The target was FlgC, a rod protein of the bacterial flagellar basal body. Its site was mostly helical, mixing nonpolar side chains with charged and polar ones.

Target sequence: MDFLKSIAIAASGLRAQAGRMRVIAENLANADSTATQPGADPYRRKIVTFRTEVDRALGVQVVTLGRVRTDPSDFRQKYEPGHPSADANGNVKYPNVNPLIEMTDMREAQRSYEANVNVITASRRMIQRTLDILKS

Starting minibinder, 81 residues: SEFEYIRGLAVKIVKRARRRGGTELADKIEKTLKKYKEGEATADEIRALLDEAKAAADKDPSNWQVQQLYALAIQIAELAQ

Predicted complex (target, then binder):
Amino acid sequence: MDFLKSIAIAASGLRAQAGRMRVIAENLANADSTATQPGADPYRRKIVTFRTEVDRALGVQVVTLGRVRTDPSDFRQKYEPGHPSADANGNVKYPNVNPLIEMTDMREAQRSYEANVNVITASRRMIQRTLDILKS
Amino acid sequence: SEFEYIRGLAVKIVKRARRRGGTELADKIEKTLKKYKEGEATADEIRALLDEAKAAADKDPSNWQVQQLYALAIQIAELAQ
Repeated sequence: MDFLKSIAIAASGLRAQAGRMRVIAENLANADSTATQPGADPYRRKIVTFRTEVDRALGVQVVTLGRVRTDPSDFRQKYEPGHPSADANGNVKYPNVNPLIEMTDMREAQRSYEANVNVITASRRMIQRTLDILKS
Repeated sequence: SEFEYIRGLAVKIVKRARRRGGTELADKIEKTLKKYKEGEATADEIRALLDEAKAAADKDPSNWQVQQLYALAIQIAELAQ
């Protein structure tokens, strides 16, 4: 019976998904964050990465956040010659953020976060029931 | 520093939510962050905020503002651990 291993795995997943949600929320909040100078680059989408590591105390694989990187894909462009960041041709660079993709990823991260909370809660409840049986 | 990152993100998200008229949950998030900074946010208040934000997000799954507010509520809960 490895309720402690289950809690360790779920806690690592919970923290990883919270970190992922943080980055997705930033991308969504900046999906239309254009520059203020002509031809300058706008906000660039951030990508979170994950690593697996072994929890030495329990001997289980856990998930940790890797480095946050920027997405090298091309910016979107729109013709808006009156915009403060329009270039000589009247084109404005917009962030390489697709809000529909970010939203899908957000909901997935939220579901994973909630699943990990449920595992922790259930495991703690089972530990408490075991302790109650031993006391009786 | 983790608090300051979350607070900076919250400024953008809450400001956007207020401009679009969906202010109640945004106001509660801002209030709870302020109380957390002052050492006055209780675990029960944070749990209640999280439950309310989850309910709102579940009710309106395509509303990006509400999903972002739920993400902020989760960040506050993680800070308080």

The binder's helix 1 lay along target residues Arg22 to Asn30, while its helix 4 reached both target Ala18 to Leu28 and target Pro99 to Glu114. All structures and outcomes here were computed, and none was confirmed by experiment. Each variant was made from, and compared with, the best binder so far, called the working design.

## Variant 1

Together, p.Tyr5Lys, p.Arg16Trp and p.Glu78Arg ranked lower than the starting design. In helix 1, Tyr5 had hydrogen-bonded to target Glu26, and Arg16 to the backbone of target Leu28; in helix 4, Glu78 had bonded to target Tyr113. The variant could not be placed reliably, and no single mutation could be blamed.

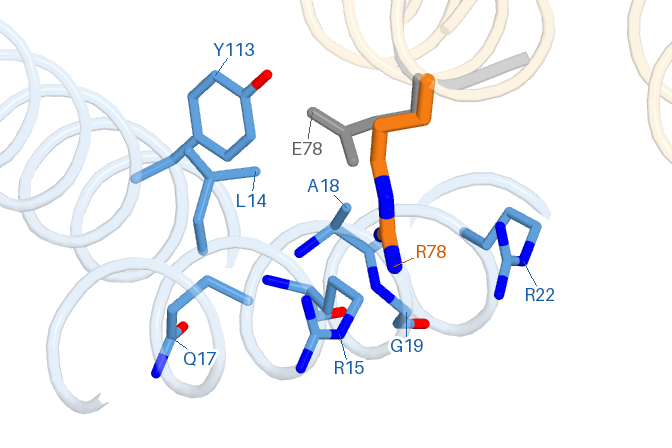
Mutation p.Glu78Arg overlaid on the earlier pose near target Ala18, Arg22 and Tyr113, with the old side chain gray, the new orange and target residues blue. Each close-up shows one of several predicted models, with close polar atoms joined by dashes; the text counts only contacts that most of the models share.

## Variant 2

The helix 4 mutation p.Gln75His was computed to be unfavorable. Gln75 had hydrogen-bonded to target Arg22 and the backbone of target Ala18. Histidine's placement was uncertain, but its rigid ring may not reproduce the reach of a flexible amide.

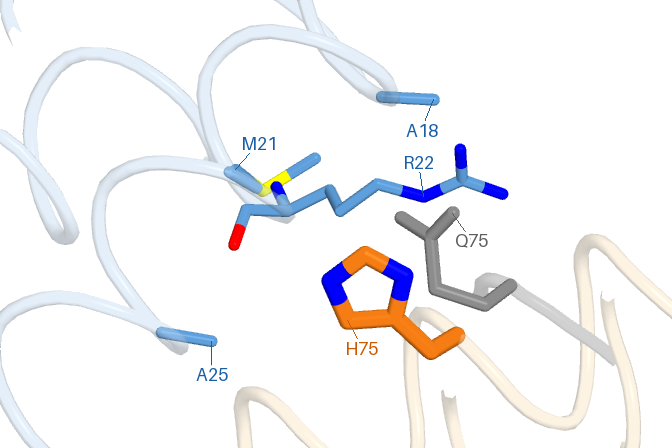
Mutation p.Gln75His beside target Ala18 and Arg22.

## Variant 3

In helix 3, p.Lys54Arg gave a predicted loss. Lys54 had rested against target Glu114. Arginine kept the positive charge, and without a dependable pose the loss went unexplained.

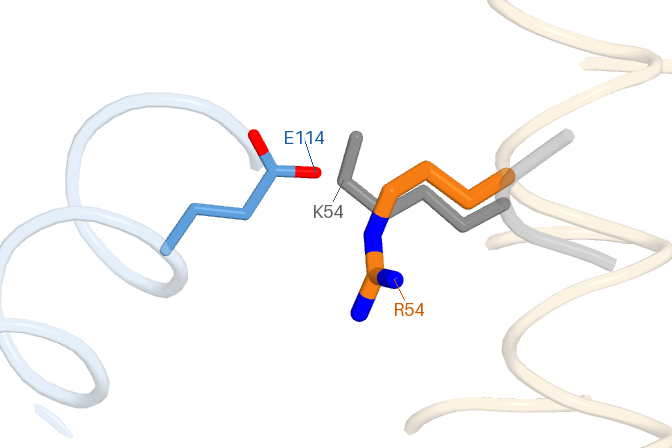
Mutation p.Lys54Arg beside target Glu114.

## Variant 4

Predicted affinity decreased with p.Tyr70Leu in helix 4. Tyr70 had lain against target Gln110 and hydrogen-bonded to target Glu114. No trustworthy pose emerged, but leucine lacks both the ring and the hydroxyl, a plausible cause.

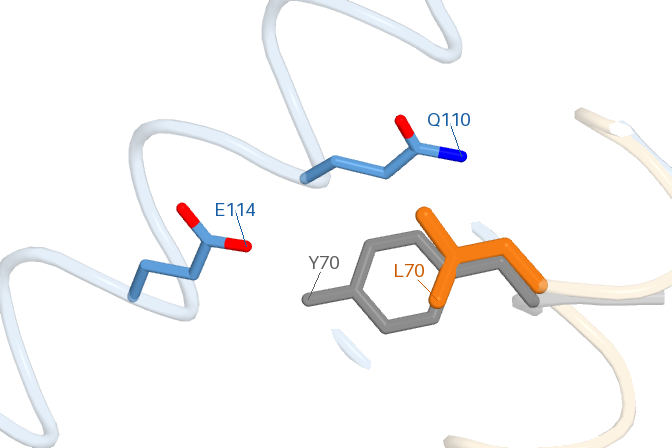
Mutation p.Tyr70Leu with target Gln110 and Glu114.

## Variant 5

The loop mutation p.Pro61Ala brought a large predicted gain and entered the working design. Pro61 had only grazed target Met103 and Arg107, and alanine made no lasting contact. The contacts did not explain the gain, though a more flexible loop might have helped.

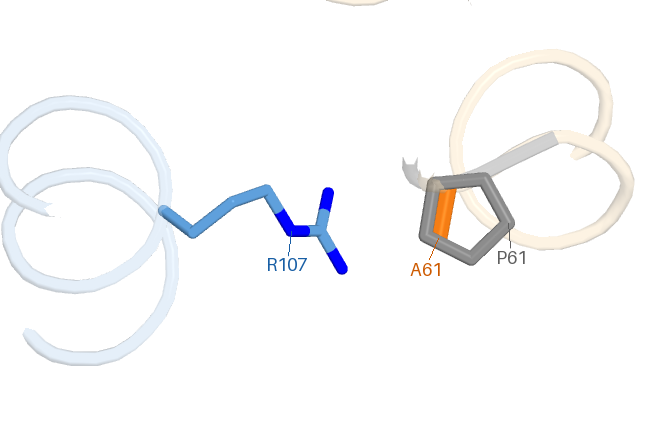
Mutation p.Pro61Ala near target Arg107.

## Variant 6

With p.Glu78Lys, the binder ranked far lower. Glu78 had sat against target Ala18 and Tyr113, hydrogen-bonding to the tyrosine. Lysine could not be located with confidence; it cannot accept a hydrogen bond, and its charge may have been unwelcome near target Arg15 and Arg22.

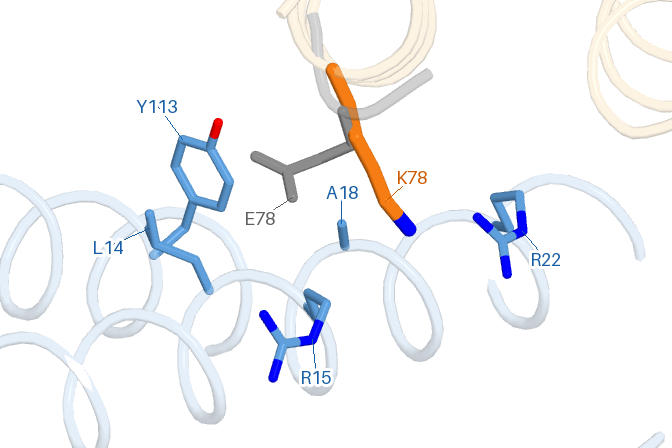
Mutation p.Glu78Lys among target Arg15, Ala18, Arg22 and Tyr113.

## Variant 7

Combining p.Tyr5Ser, p.Tyr70Phe and p.Ile74Thr produced a large predicted loss. Serine removed the ring that had covered target Arg22 and Glu26, phenylalanine dropped the hydroxyl bonded to target Glu114, and threonine put a polar group where helix 4 had met target Met21 and Tyr113. The pose was uncertain, and the effects could not be separated.

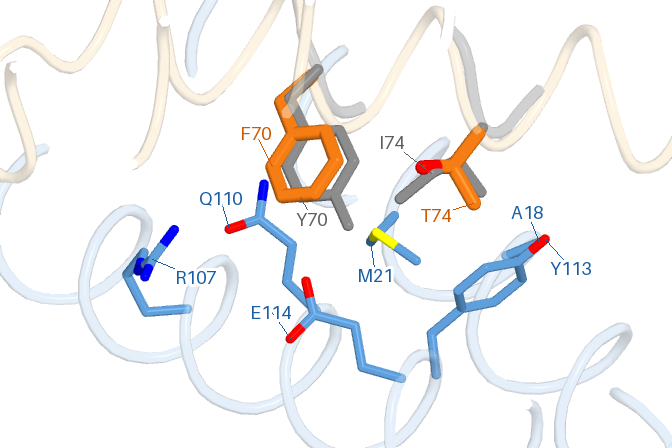
Mutations p.Tyr70Phe and p.Ile74Thr overlaid on the earlier pose, with target Met21, Gln110, Tyr113 and Glu114.

## Variant 8

The mutation p.Tyr70Ile was computed to be strongly unfavorable. Like leucine, isoleucine offered no side-chain hydrogen bond to target Glu114 and no flat face for target Gln110. Although the complex was poorly defined, this suggested that nonpolar bulk alone was insufficient.

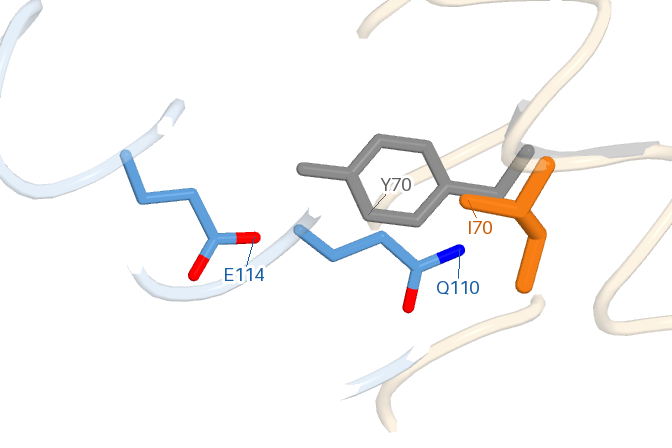
Mutation p.Tyr70Ile overlaid on the earlier pose beside target Gln110 and Glu114.

## Variant 9

The set p.Gly22Leu, p.Lys34Glu and p.Ala61Pro ranked higher, and all three were carried forward. Binder positions 22, in a loop, and 34, in helix 2, had no persistent target contact before or after. The restored Pro61 again brushed target Met103 and Arg107. The contacts left this gain unexplained, and since it came despite reversing a favorable mutation, the effect of position 61 may depend on its context.

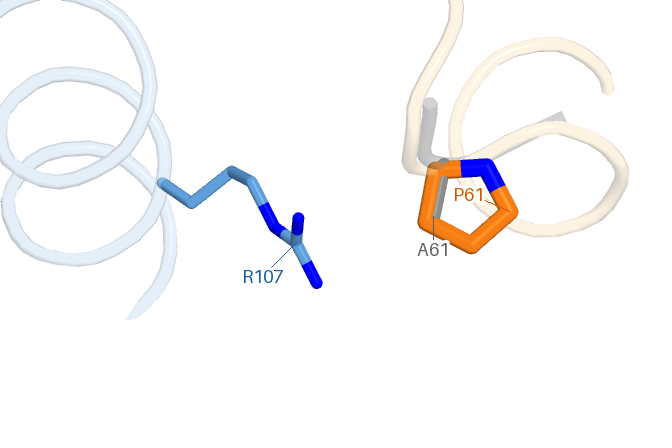
Mutation p.Ala61Pro near target Arg107.

## Variant 10

Predicted affinity decreased sharply with p.Ile74Trp. Ile74 had nestled against target Met21 and Tyr113. The variant had no reliable placement, but the much larger indole probably did not fit a space suited to isoleucine.

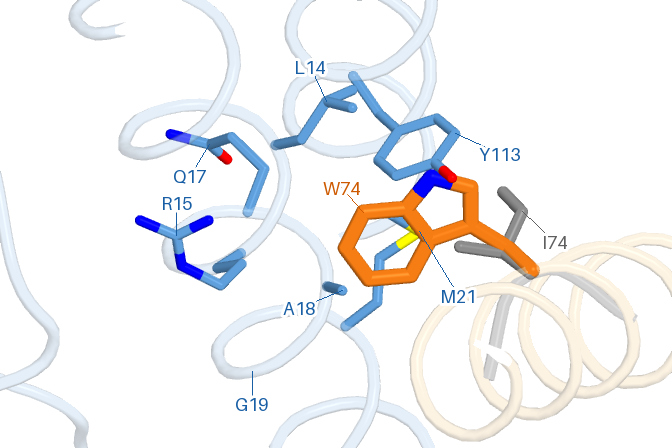
Mutation p.Ile74Trp overlaid on the earlier pose near target Ala18, Met21 and Tyr113.

## Variant 11

The p.Tyr70Asn variant ranked far lower. Asparagine can donate a hydrogen bond, but it was probably too short to reach target Glu114 while covering target Gln110 as tyrosine had. Its own contacts could not be established.

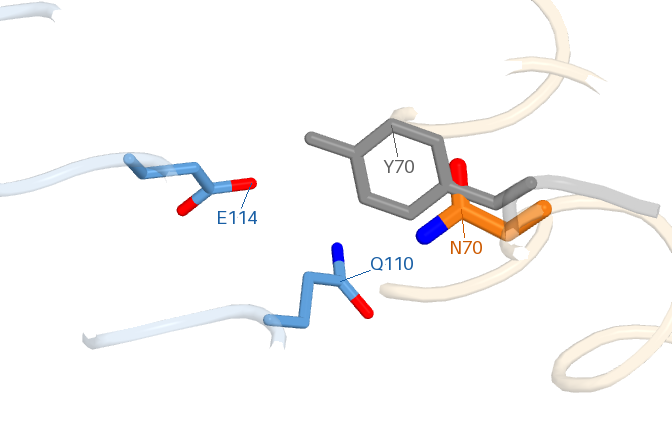
Mutation p.Tyr70Asn with target Gln110 and Glu114.

## Variant 12

In helix 1, p.Lys12Phe caused a large predicted loss. Lys12 had touched target Ala29 and hydrogen-bonded to target Asn30. The new pose was doubtful, but phenylalanine's side chain has no donor, so losing that bond was a plausible cause.

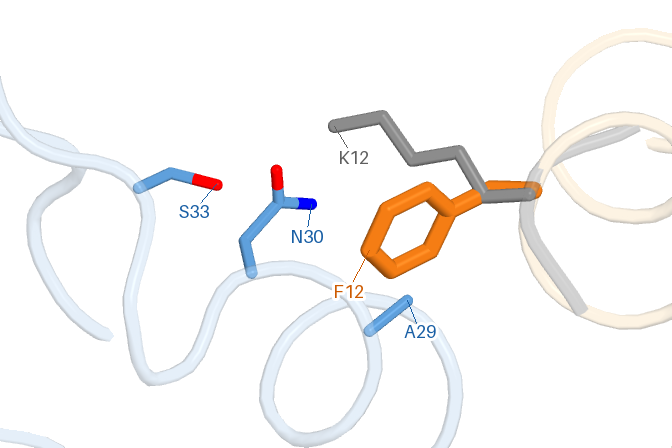
Mutation p.Lys12Phe overlaid on the earlier pose near target Ala29, Asn30 and Ser33.

## Variant 13

The mutation p.Ile74Val was computed to be highly unfavorable. Valine is only one carbon smaller, yet may have left a gap against target Met21 and Tyr113; no firm pose was available to check. Alongside the tryptophan result, this implied a narrow size tolerance.

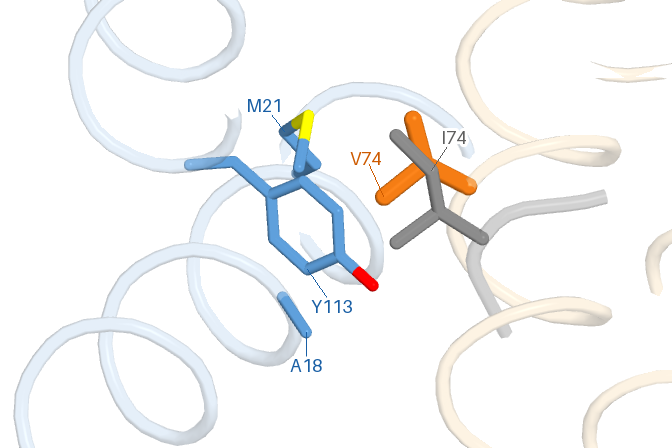
Mutation p.Ile74Val among target Ala18, Met21 and Tyr113.

## Variant 14

With p.Gln68Phe in helix 4, predicted affinity decreased greatly. Gln68 had hydrogen-bonded to the backbone of target Ala25 and leaned on target Leu28. Phenylalanine contacted target Ile24, Ala25, Leu28 and Met106, but the hydrogen bond disappeared, and binder Gln67 lost touch with target Met103. Broader nonpolar contact apparently did not compensate.

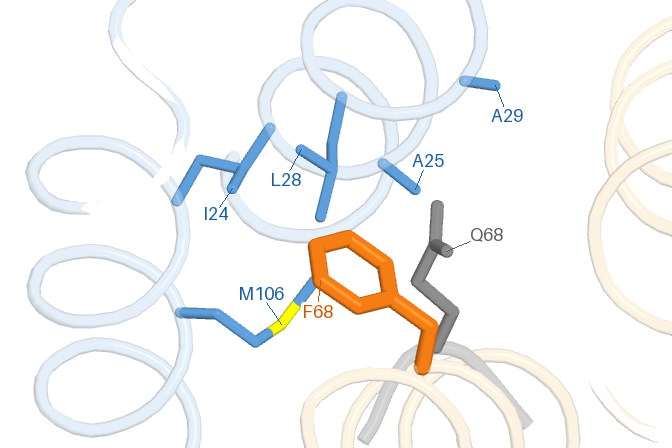
Mutation p.Gln68Phe among target Ile24, Ala25, Leu28 and Met106.

## Variant 15

Introducing p.Tyr70His led to a large predicted loss. Histidine, whose placement was uncertain, is aromatic and can hydrogen-bond, but is shorter than tyrosine. Spanning target Gln110 and Glu114 seemed to require tyrosine's length as well as its chemistry.

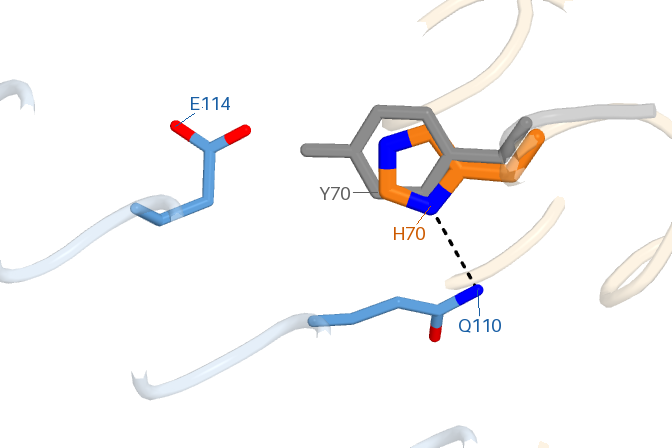
Mutation p.Tyr70His with target Gln110 and Glu114.

## Variant 16

The helix 4 mutation p.Trp64Arg ranked far higher and joined the working design. Arginine lay against target Leu28, Pro99 and Memory-free Met103 as tryptophan had, while binder Arg16 gained packing against target Ala29. Arginine's carbon chain can cover nonpolar surface while its charged tip stays in water. Its flexibility may have let the binder settle better, though the similar contacts explained little of so large a gain.

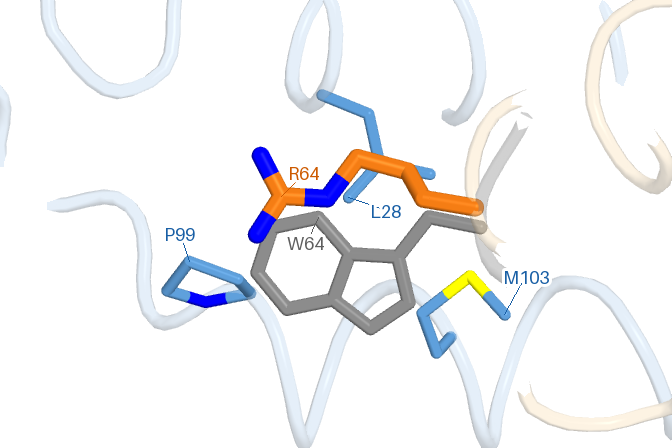
Mutation p.Trp64Arg against target Leu28, Pro99 and Met103.

## Variant 17

The mutation p.Lys12Pro was computed to be very unfavorable. The hydrogen bond to target Asn30 vanished, and proline kept no steady hold on the target. The binder shifted, and its Arg16 lost both its packing against target Ala29 and its hydrogen bond to that residue's backbone. Proline, which lacks a backbone NH, may also have distorted helix 1.

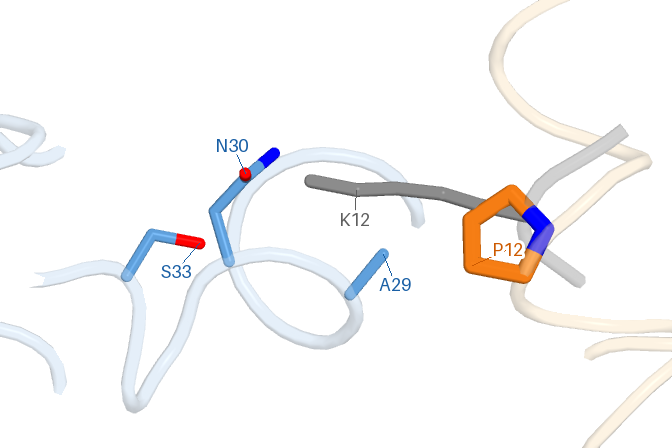
Mutation p.Lys12Pro near target Ala29, Asn30 and Ser33.

## The resulting design

The best design was variant 16, which ranked far higher than the start. It carried p.Gly22Leu, p.Lys34Glu and p.Trp64Arg, with position 61 back to proline.

Final sequence: SEFEYIRGLAVKIVKRARRRGLTELADKIEKTLEKYKEGEATADEIRALLDEAKAAADKDPSNRQVQQLYALAIQIAELAQ

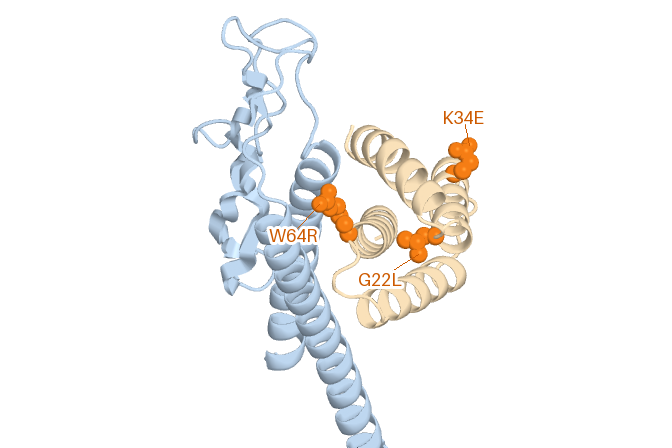
The final complex, with the target pale blue, the binder pale orange and side chains that differ from the start as orange spheres.

## What the predictions favored

The predictions favored an interface carried by binder helices 1 and 4. On helix 4, they preferred tyrosine at 70 for target Gln110 and Glu114, isoleucine at 74 for target Met21 and Tyr113, glutamines at 68 and 75 for the target backbone, and glutamate at 78 for target Tyr113. At 64, arginine outranked tryptophan on the same nonpolar patch.

On helix 1, they favored lysine at 12 for target Asn30. Binder Tyr5 and Arg16 also made hydrogen bonds, but were mutated only in combinations. On helix 3, lysine was preferred to arginine at 54, where it ended in a salt bridge with target Glu114.

The changes to avoid, by these predictions, were resizing position 74, reversing the charge at 78, placing proline at 12, and trading the hydrogen-bonding side chains at 12, 68, 70 and 75 for nonpolar or differently shaped ones.